The target is a phage gp6-like head-tail connector protein from Ligilactobacillus agilis, or possibly one domain of it. Its binding site combines several helical segments with a loop, and the binder was a 123-residue nanobody.

Target sequence: MVTVEDLKNSLRIDNVEDDKLIQTFINSAESYIKSAVGKQADSLENDDRYKVAVIFLAGMYYQKRAETEVKIPYQIRSIIGQLQAEYQ

Starting nanobody: QVQLQESGGGLVQAGDSLRLSCAASGRTSNILFMGWFRQAPGKEREFVAASAPVAEYADSVKGRFTISRNNAKNTVYLQMNSLKPEDTAVYYCVALVAIIDDDDGDEYVTFYWGQGTQVTVSS

Here is the predicted structure of the unmutated complex.
């Protein structure tokens, strides 16, 4: 399970002002990956690849929220593809 | 290539309710979240609520505001109850959208913002 504190530690955020926004981005990243994977999403919560992808995406949403367009890296798409194949 | 249209703002008295709406149109096939920020005069824009699809609320509005989303209409609503003068602000709809670029096949995420709707709460 990825927490607000996990993301804040990854991004070196040391205040609480954005905690609810950060939780929103974590929720968005989780929903995005779980939708791509399908009905076995409950078992994803313990997969380290899933956790890495959630932290990266949520961090990207947070850090890049003022930018026009932000590309999802192929490395993240590759992780999602592996999870899709494994957890169908 | 996403447009957000807000409605429902206005002038009310403390204790009243308002319901804001925001409809997304355009390339809306993959909206990751929709939500609301607000900005009071002389203050920074602040988070109010979002649906992703789990709802999150700023502490200052929790218990008084309810966010809901109609995915078929790509529309988000903010029911604002027990309004207080400190809720006075311009309320902005926001959406995070993932779009595949037809030219290069890559997937991009972009924040889209509405024009804002004024909510004024008098005492």
């Amino acid at each position: 399970m990825v927490t607000v504190e996990d993301l804040k530690n990854s991004l070196r955020i040391d205040n609480v002002e954005d905690d609810k926004l950060i939780q929103t981005f974590i929720n968005s990243a989780e929903s995005y990956i779980k939708s791509a994977v399908g009905k076995q999403a409950d078992s994803l919560e313990n997969d380290d690849r899933y956790k890495v992808a959630v932290i990266f995406l949520a961090g990207m949403y947070y850090q890049k929220r003022a930018e026009t367009e932000v590309k999802i890296p192929y490395q993240i798409r590759s992780i999602i593809g592996q999870l899709q194949a494994e957890y169908q | 290539q996403v447009q957000l249209q807000e409605s429902g703002g206005g002038l009310v008295q403390a204790g009243d309710s308002l319901r804001l709406s925001c409809a997304a149109s355009g390339r809306t096939s993959n909206i990751l979240f929709m939500g609301w920020f607000r900005q009071a005069p002389g203050k920074e824009r602040e988070f109010v609520a979002a649906s992703a699809p789990v709802a999150e609320y700023a502490d200052s509005v929790k218990g008084r505001f309810t966010i809901s989303r109609n995915n078929a209409k790509n529309t988000v609503y903010l029911q604002m109850n027990s309004l207080k003068p400190e809720d006075t602000a311009v309320y902005y709809c926001v959406a995070l959208v993932a779009i595949i670029d037809d030219d290069d096949g890559d997937e991009y995420v972009t924040f889209y913002w509405g024009q804002g709707t004024q909510v004024t709460v008098s005492s």

The target's helices contributed residues such as T24, F25, N27, Y32 and Y61, and its loop ran through R65 to I72. Nanobody numbering here is sequential, not an antibody scheme. The structures and binding effects were all computed, so treat them as plausible guesses rather than measurements. Each mutant was compared with the parent, meaning the best design up to that point.

The first mutant was F111E in CDR3, where the phenylalanine had packed against target F25, Y61 and R65. It was predicted to boost binding and became the parent. The glutamate traded that packing for a salt bridge with R65, while binder L96 picked up target F25 and binder V109 lost its packing on target V70. The charge pair probably made up for the missing ring.

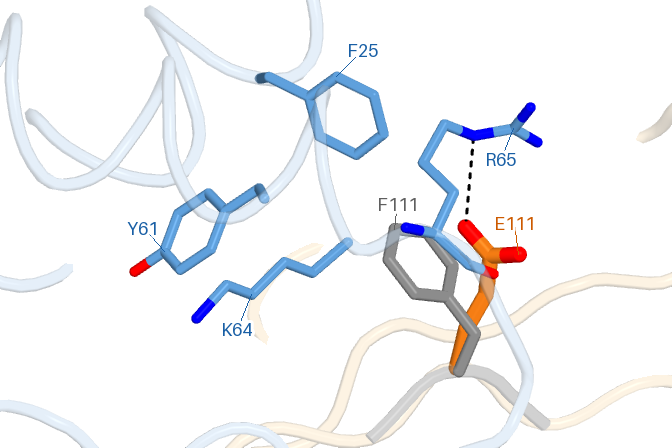
F111E near target F25, Y61, K64 and R65, with the old side chain gray, the new one orange and target residues blue. Dashes in these pictures mark polar contacts in a single prediction; some don't hold up in repeat predictions, and the text doesn't count them.

Next came A52N, L96M and D106Q together. A52 in CDR2 had rested on target N27 and S28. In CDR3, L96 had touched target F25 and Y61, and D106 had formed salt bridges with target K71 and R77. Predicted affinity was far lower, and the nanobody could no longer be placed reliably. Removing an acid from between two basic residues may have hurt, but the three substitutions could not be separated.

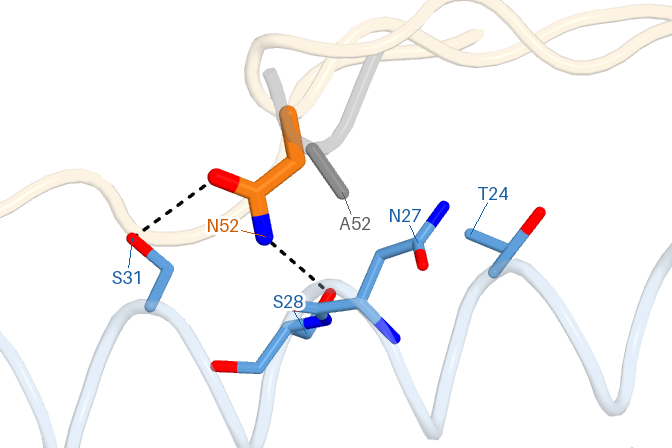
A52N beside target T24, N27, S28 and S31.

A52V alone enlarged the side chain facing target N27 and S28. This was predicted to diminish binding sharply. Valine kept both contacts, binder L32 lost target Y61, and binder T110 gained target T68. Those shifts hardly explained so large a drop, although a bigger, purely nonpolar group may have suited these polar neighbors poorly.

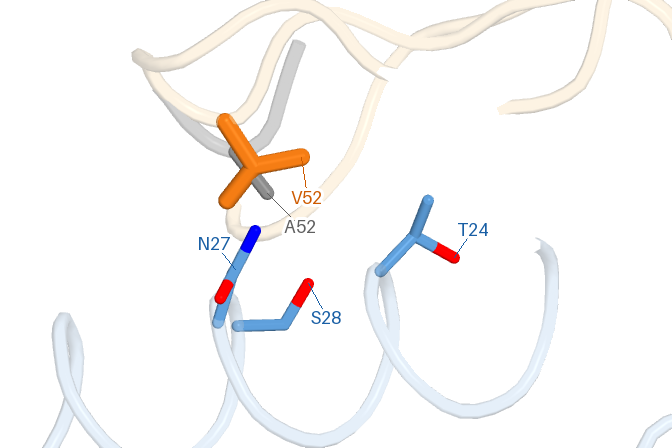
A52V with target T24, N27 and S28.

Y108F removed the hydroxyl from a CDR3 tyrosine lying along target E69, V70 and K71. Predicted affinity was lower. The ring still touched all three, so the contacts gave no clear reason; perhaps the hydroxyl suited the charged surroundings.

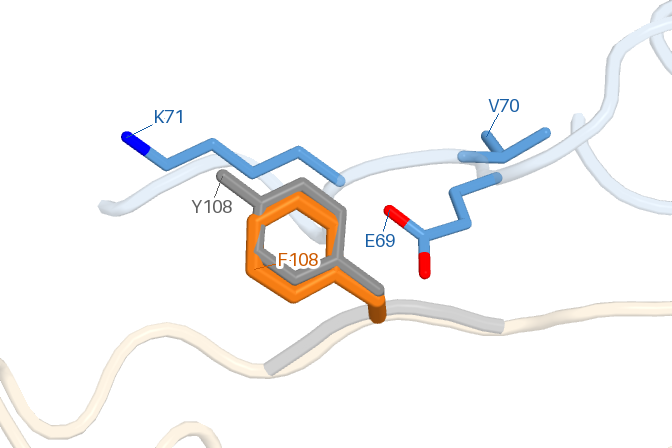
Y108F against target E69, V70 and K71.

V54I lengthened a CDR2 side chain that only grazed target N27. Predicted affinity was essentially unchanged, and the parent was kept. Isoleucine stayed just as peripheral, which probably explained the indifference, though binder Y108 lost its contact with target V70.

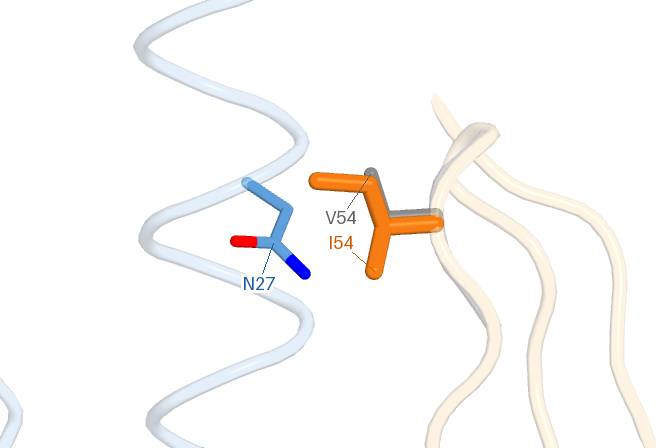
V54I near target N27.

In CDR1, F33L replaced a ring that sat on target T24 and F25. The predicted affinity fell steeply. Leucine reached the same two residues, but neighboring binder L32 lost target Y61. A smaller aliphatic group likely covered this patch less well than a flat aromatic face.

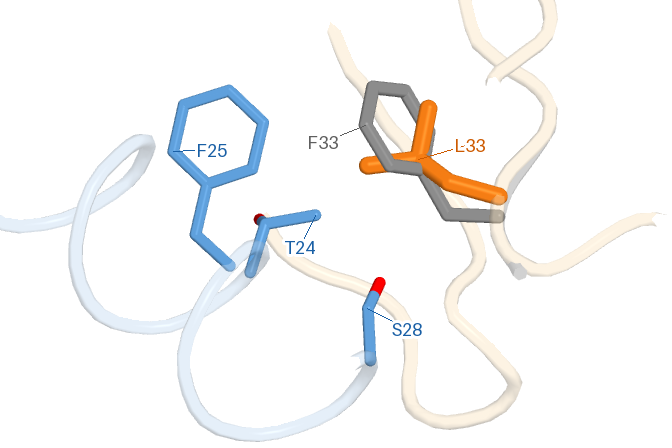
F33L with target T24, F25 and S28.

E107S shortened a CDR3 glutamate that hydrogen-bonded to target Y32, packed against Y32 and I72, and paired backbone to backbone with I72. It was predicted to diminish binding greatly, and no trustworthy bound arrangement emerged. Serine was presumably too short to supply the same hydrogen bond and packing.

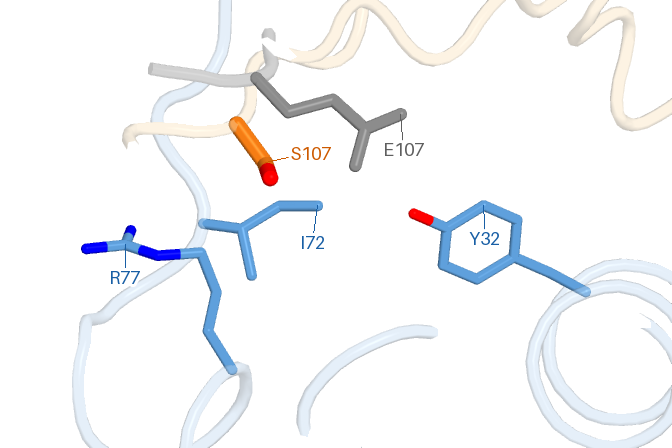
E107S near target Y32, I72 and R77.

Another mutant combined N30G, A52T and T110V. Binder N30 had brushed target Y32, A52 had packed on target N27 and S28, and T110 had been in faint contact with target E69. Predicted affinity came out lower. G30 made no consistent contact, T52 packed on N27 alone, and V110 settled against E69. This mutant could not show which substitution was responsible.

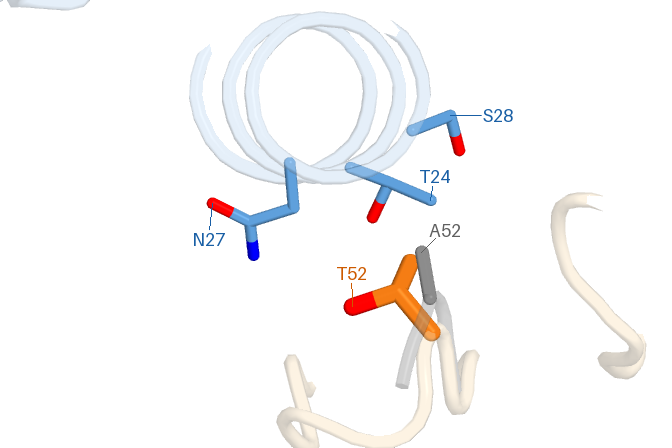
A52T beside target T24, N27 and S28.

T110R put a long, basic side chain where threonine had only skimmed target E69. The prediction was for much lower affinity. Arginine packed against E69 without forming a salt bridge, and binder A98 gained target Y32. The contacts left the loss unexplained, but an opposite charge nearby evidently did not guarantee a useful pair.

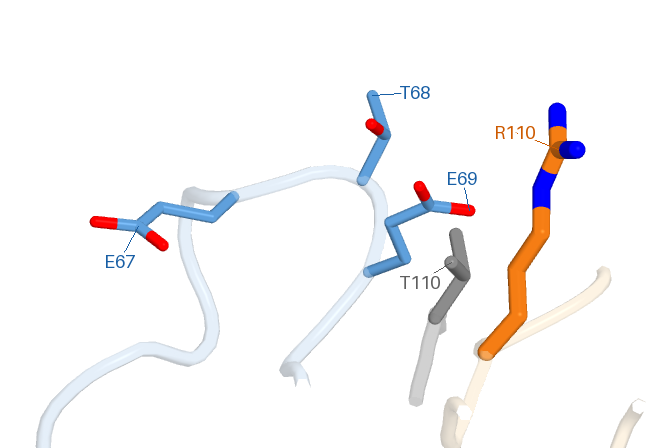
T110R alongside target E67, T68 and E69.

V54I, V109F and E111F were then made together. V54 had been at the fringe of target N27, V109 had packed on target Y61 and I72 with a backbone hydrogen bond to V70, and E111 had held the salt bridge to target R65. The combination was predicted to boost binding, and all three were carried forward.

I54 remained marginal. F109 kept the backbone bond and packed on target M60, Y61 and V70, while F111 returned to target F25, Y61 and R65. Elsewhere, binder A98 gained target Y32, G105 gained a backbone hydrogen bond to target R77, and T110 packed on target T68. Binder L32, L96 and E107 lost packing on target Y61, F25 and Y32, respectively. Two rings around Y61 may have formed a better hydrophobic cluster, but no mutant isolated V109F, so the credit belonged to the set.

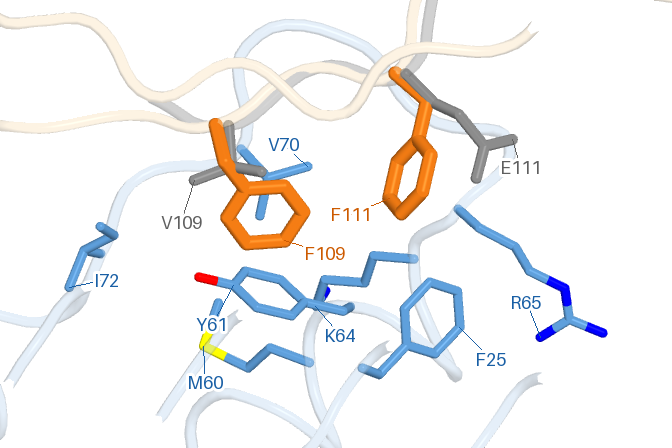
V109F and E111F among target F25, M60, Y61, K64, R65, V70 and I72.

On this new parent, E107I replaced the glutamate that still hydrogen-bonded to target Y32 and to the backbone of I72. Predicted affinity was lower. Isoleucine kept the backbone pairing and packed on I72, but the bond to Y32 disappeared, as did binder A98's contact there. Together with the serine result, this suggested a need for a polar group with enough reach.

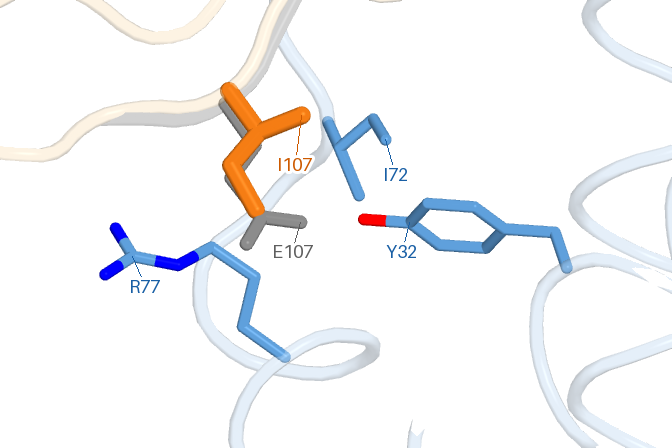
E107I with target Y32, I72 and R77.

L32R changed the CDR1 leucine that leaned on target Y32. It was predicted to diminish binding. Arginine still touched Y32, and new contacts appeared: binder F33 packed on target S28, and binder A52 and F109 made backbone hydrogen bonds with target S28 and E69, respectively. However, binder A98 lost Y32. Crowding a charge against that ring may have cost more than the additions returned.

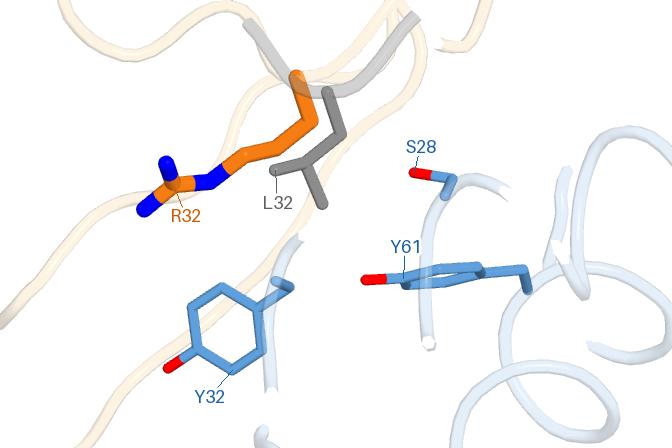
L32R near target S28, Y32 and Y61.

F33Y added a hydroxyl to the ring covering target T24 and F25. Predicted affinity barely moved, so the parent stayed. Tyrosine made the same contacts, which, given the leucine result, suggested that the large aromatic ring was what mattered.

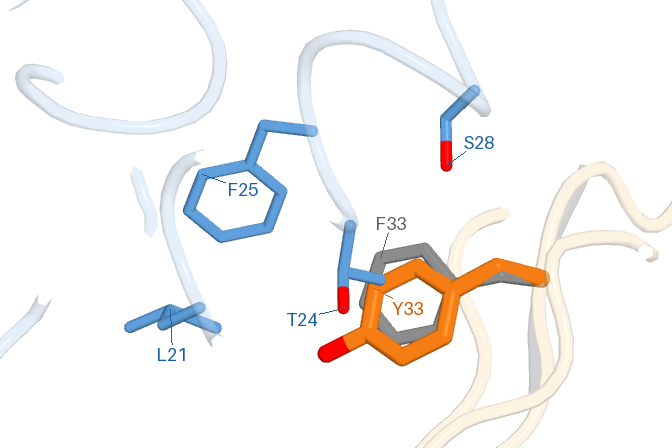
F33Y with target L21, T24, F25 and S28.

T110V was then tried alone, at a threonine that now packed on target T68 and hydrogen-bonded to the backbone of E69. Lower affinity was predicted. Valine merely packed against E69, and binder A98 lost target Y32, although E107 and F109 gained packing on target Y32 and I72, respectively. Since the two side chains are similar in shape, the missing hydroxyl was the likely cause.

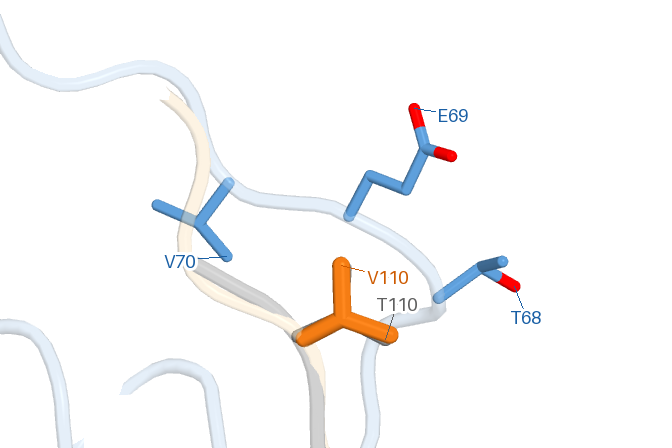
T110V against target T68, E69 and V70.

F33H, Y57D and F109W formed the next mutant. F33 had covered target T24 and F25, Y57 in CDR2 had just reached target K20, and F109 had lain against target M60, Y61 and V70. Predicted affinity was drastically lower, with no dependable model of the complex. Histidine may have been too polar or tryptophan too bulky, but none of the three was tested alone.

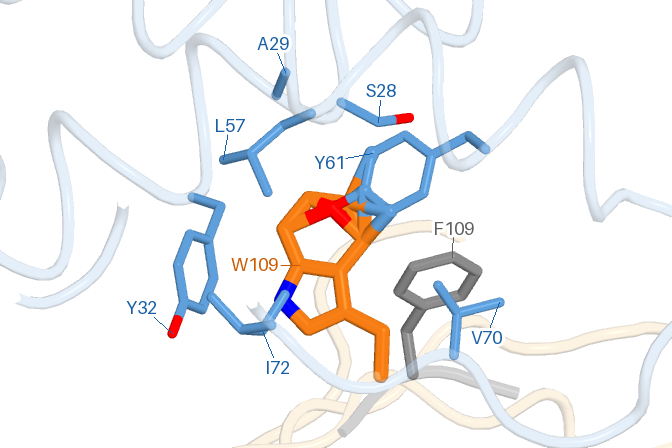
F109W amid target S28, A29, Y32, L57, Y61, V70 and I72.

A52T was tried by itself, at an alanine that in this parent lightly touched target T24, N27 and S28. It was predicted to boost binding and was kept. Threonine packed against N27. Its hydroxyl may have suited this polar patch better than valine's methyl, though no new hydrogen bond appeared and valine had been tested on a different parent. The earlier triple containing A52T had also carried T110V, which was unfavorable alone, so it may have masked a useful substitution.

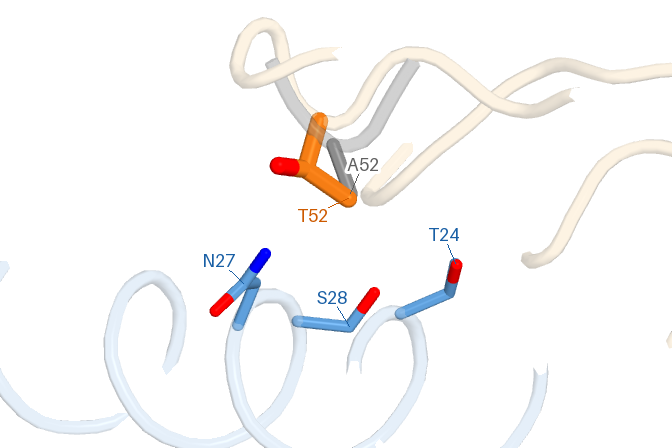
A52T next to target T24, N27 and S28.

That mutant was the best overall, with a confidently modelled interface and a predicted affinity far above the starting design's. It carried A52T, V54I and V109F, with position 111 back to its original phenylalanine.

Final nanobody: QVQLQESGGGLVQAGDSLRLSCAASGRTSNILFMGWFRQAPGKEREFVAASTPIAEYADSVKGRFTISRNNAKNTVYLQMNSLKPEDTAVYYCVALVAIIDDDDGDEYFTFYWGQGTQVTVSS

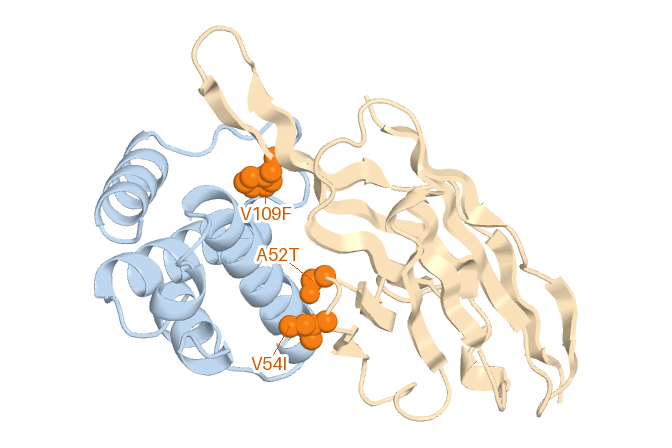
The final complex, with the target pale blue, the binder pale orange and side chains that differ from the start as orange spheres.

For this target, the predictions favored a large aromatic ring at binder 33, phenylalanine or tyrosine, over target T24 and F25. They favored phenylalanines at binder 109 and 111 around target Y61, although glutamate at 111 was preferred when 109 was valine. CDR3 did best running backbone to backbone with target V70 and I72, with binder E107 bonding to target Y32, Y108 along the loop, and T110 bonding to the target's E69 backbone. Binder D106 paired with target K71 and R77, and framework F37 and F47 covered target L21, though none was tested alone. Threonine suited binder 52 beside target N27, leucine suited 32 against target Y32, and 54 accepted valine or isoleucine.

The predictions argued against arginine at binder 32 or 110, valine at 52, leucine at 33, serine or isoleucine at 107, and removing the hydroxyl at 108 or 110.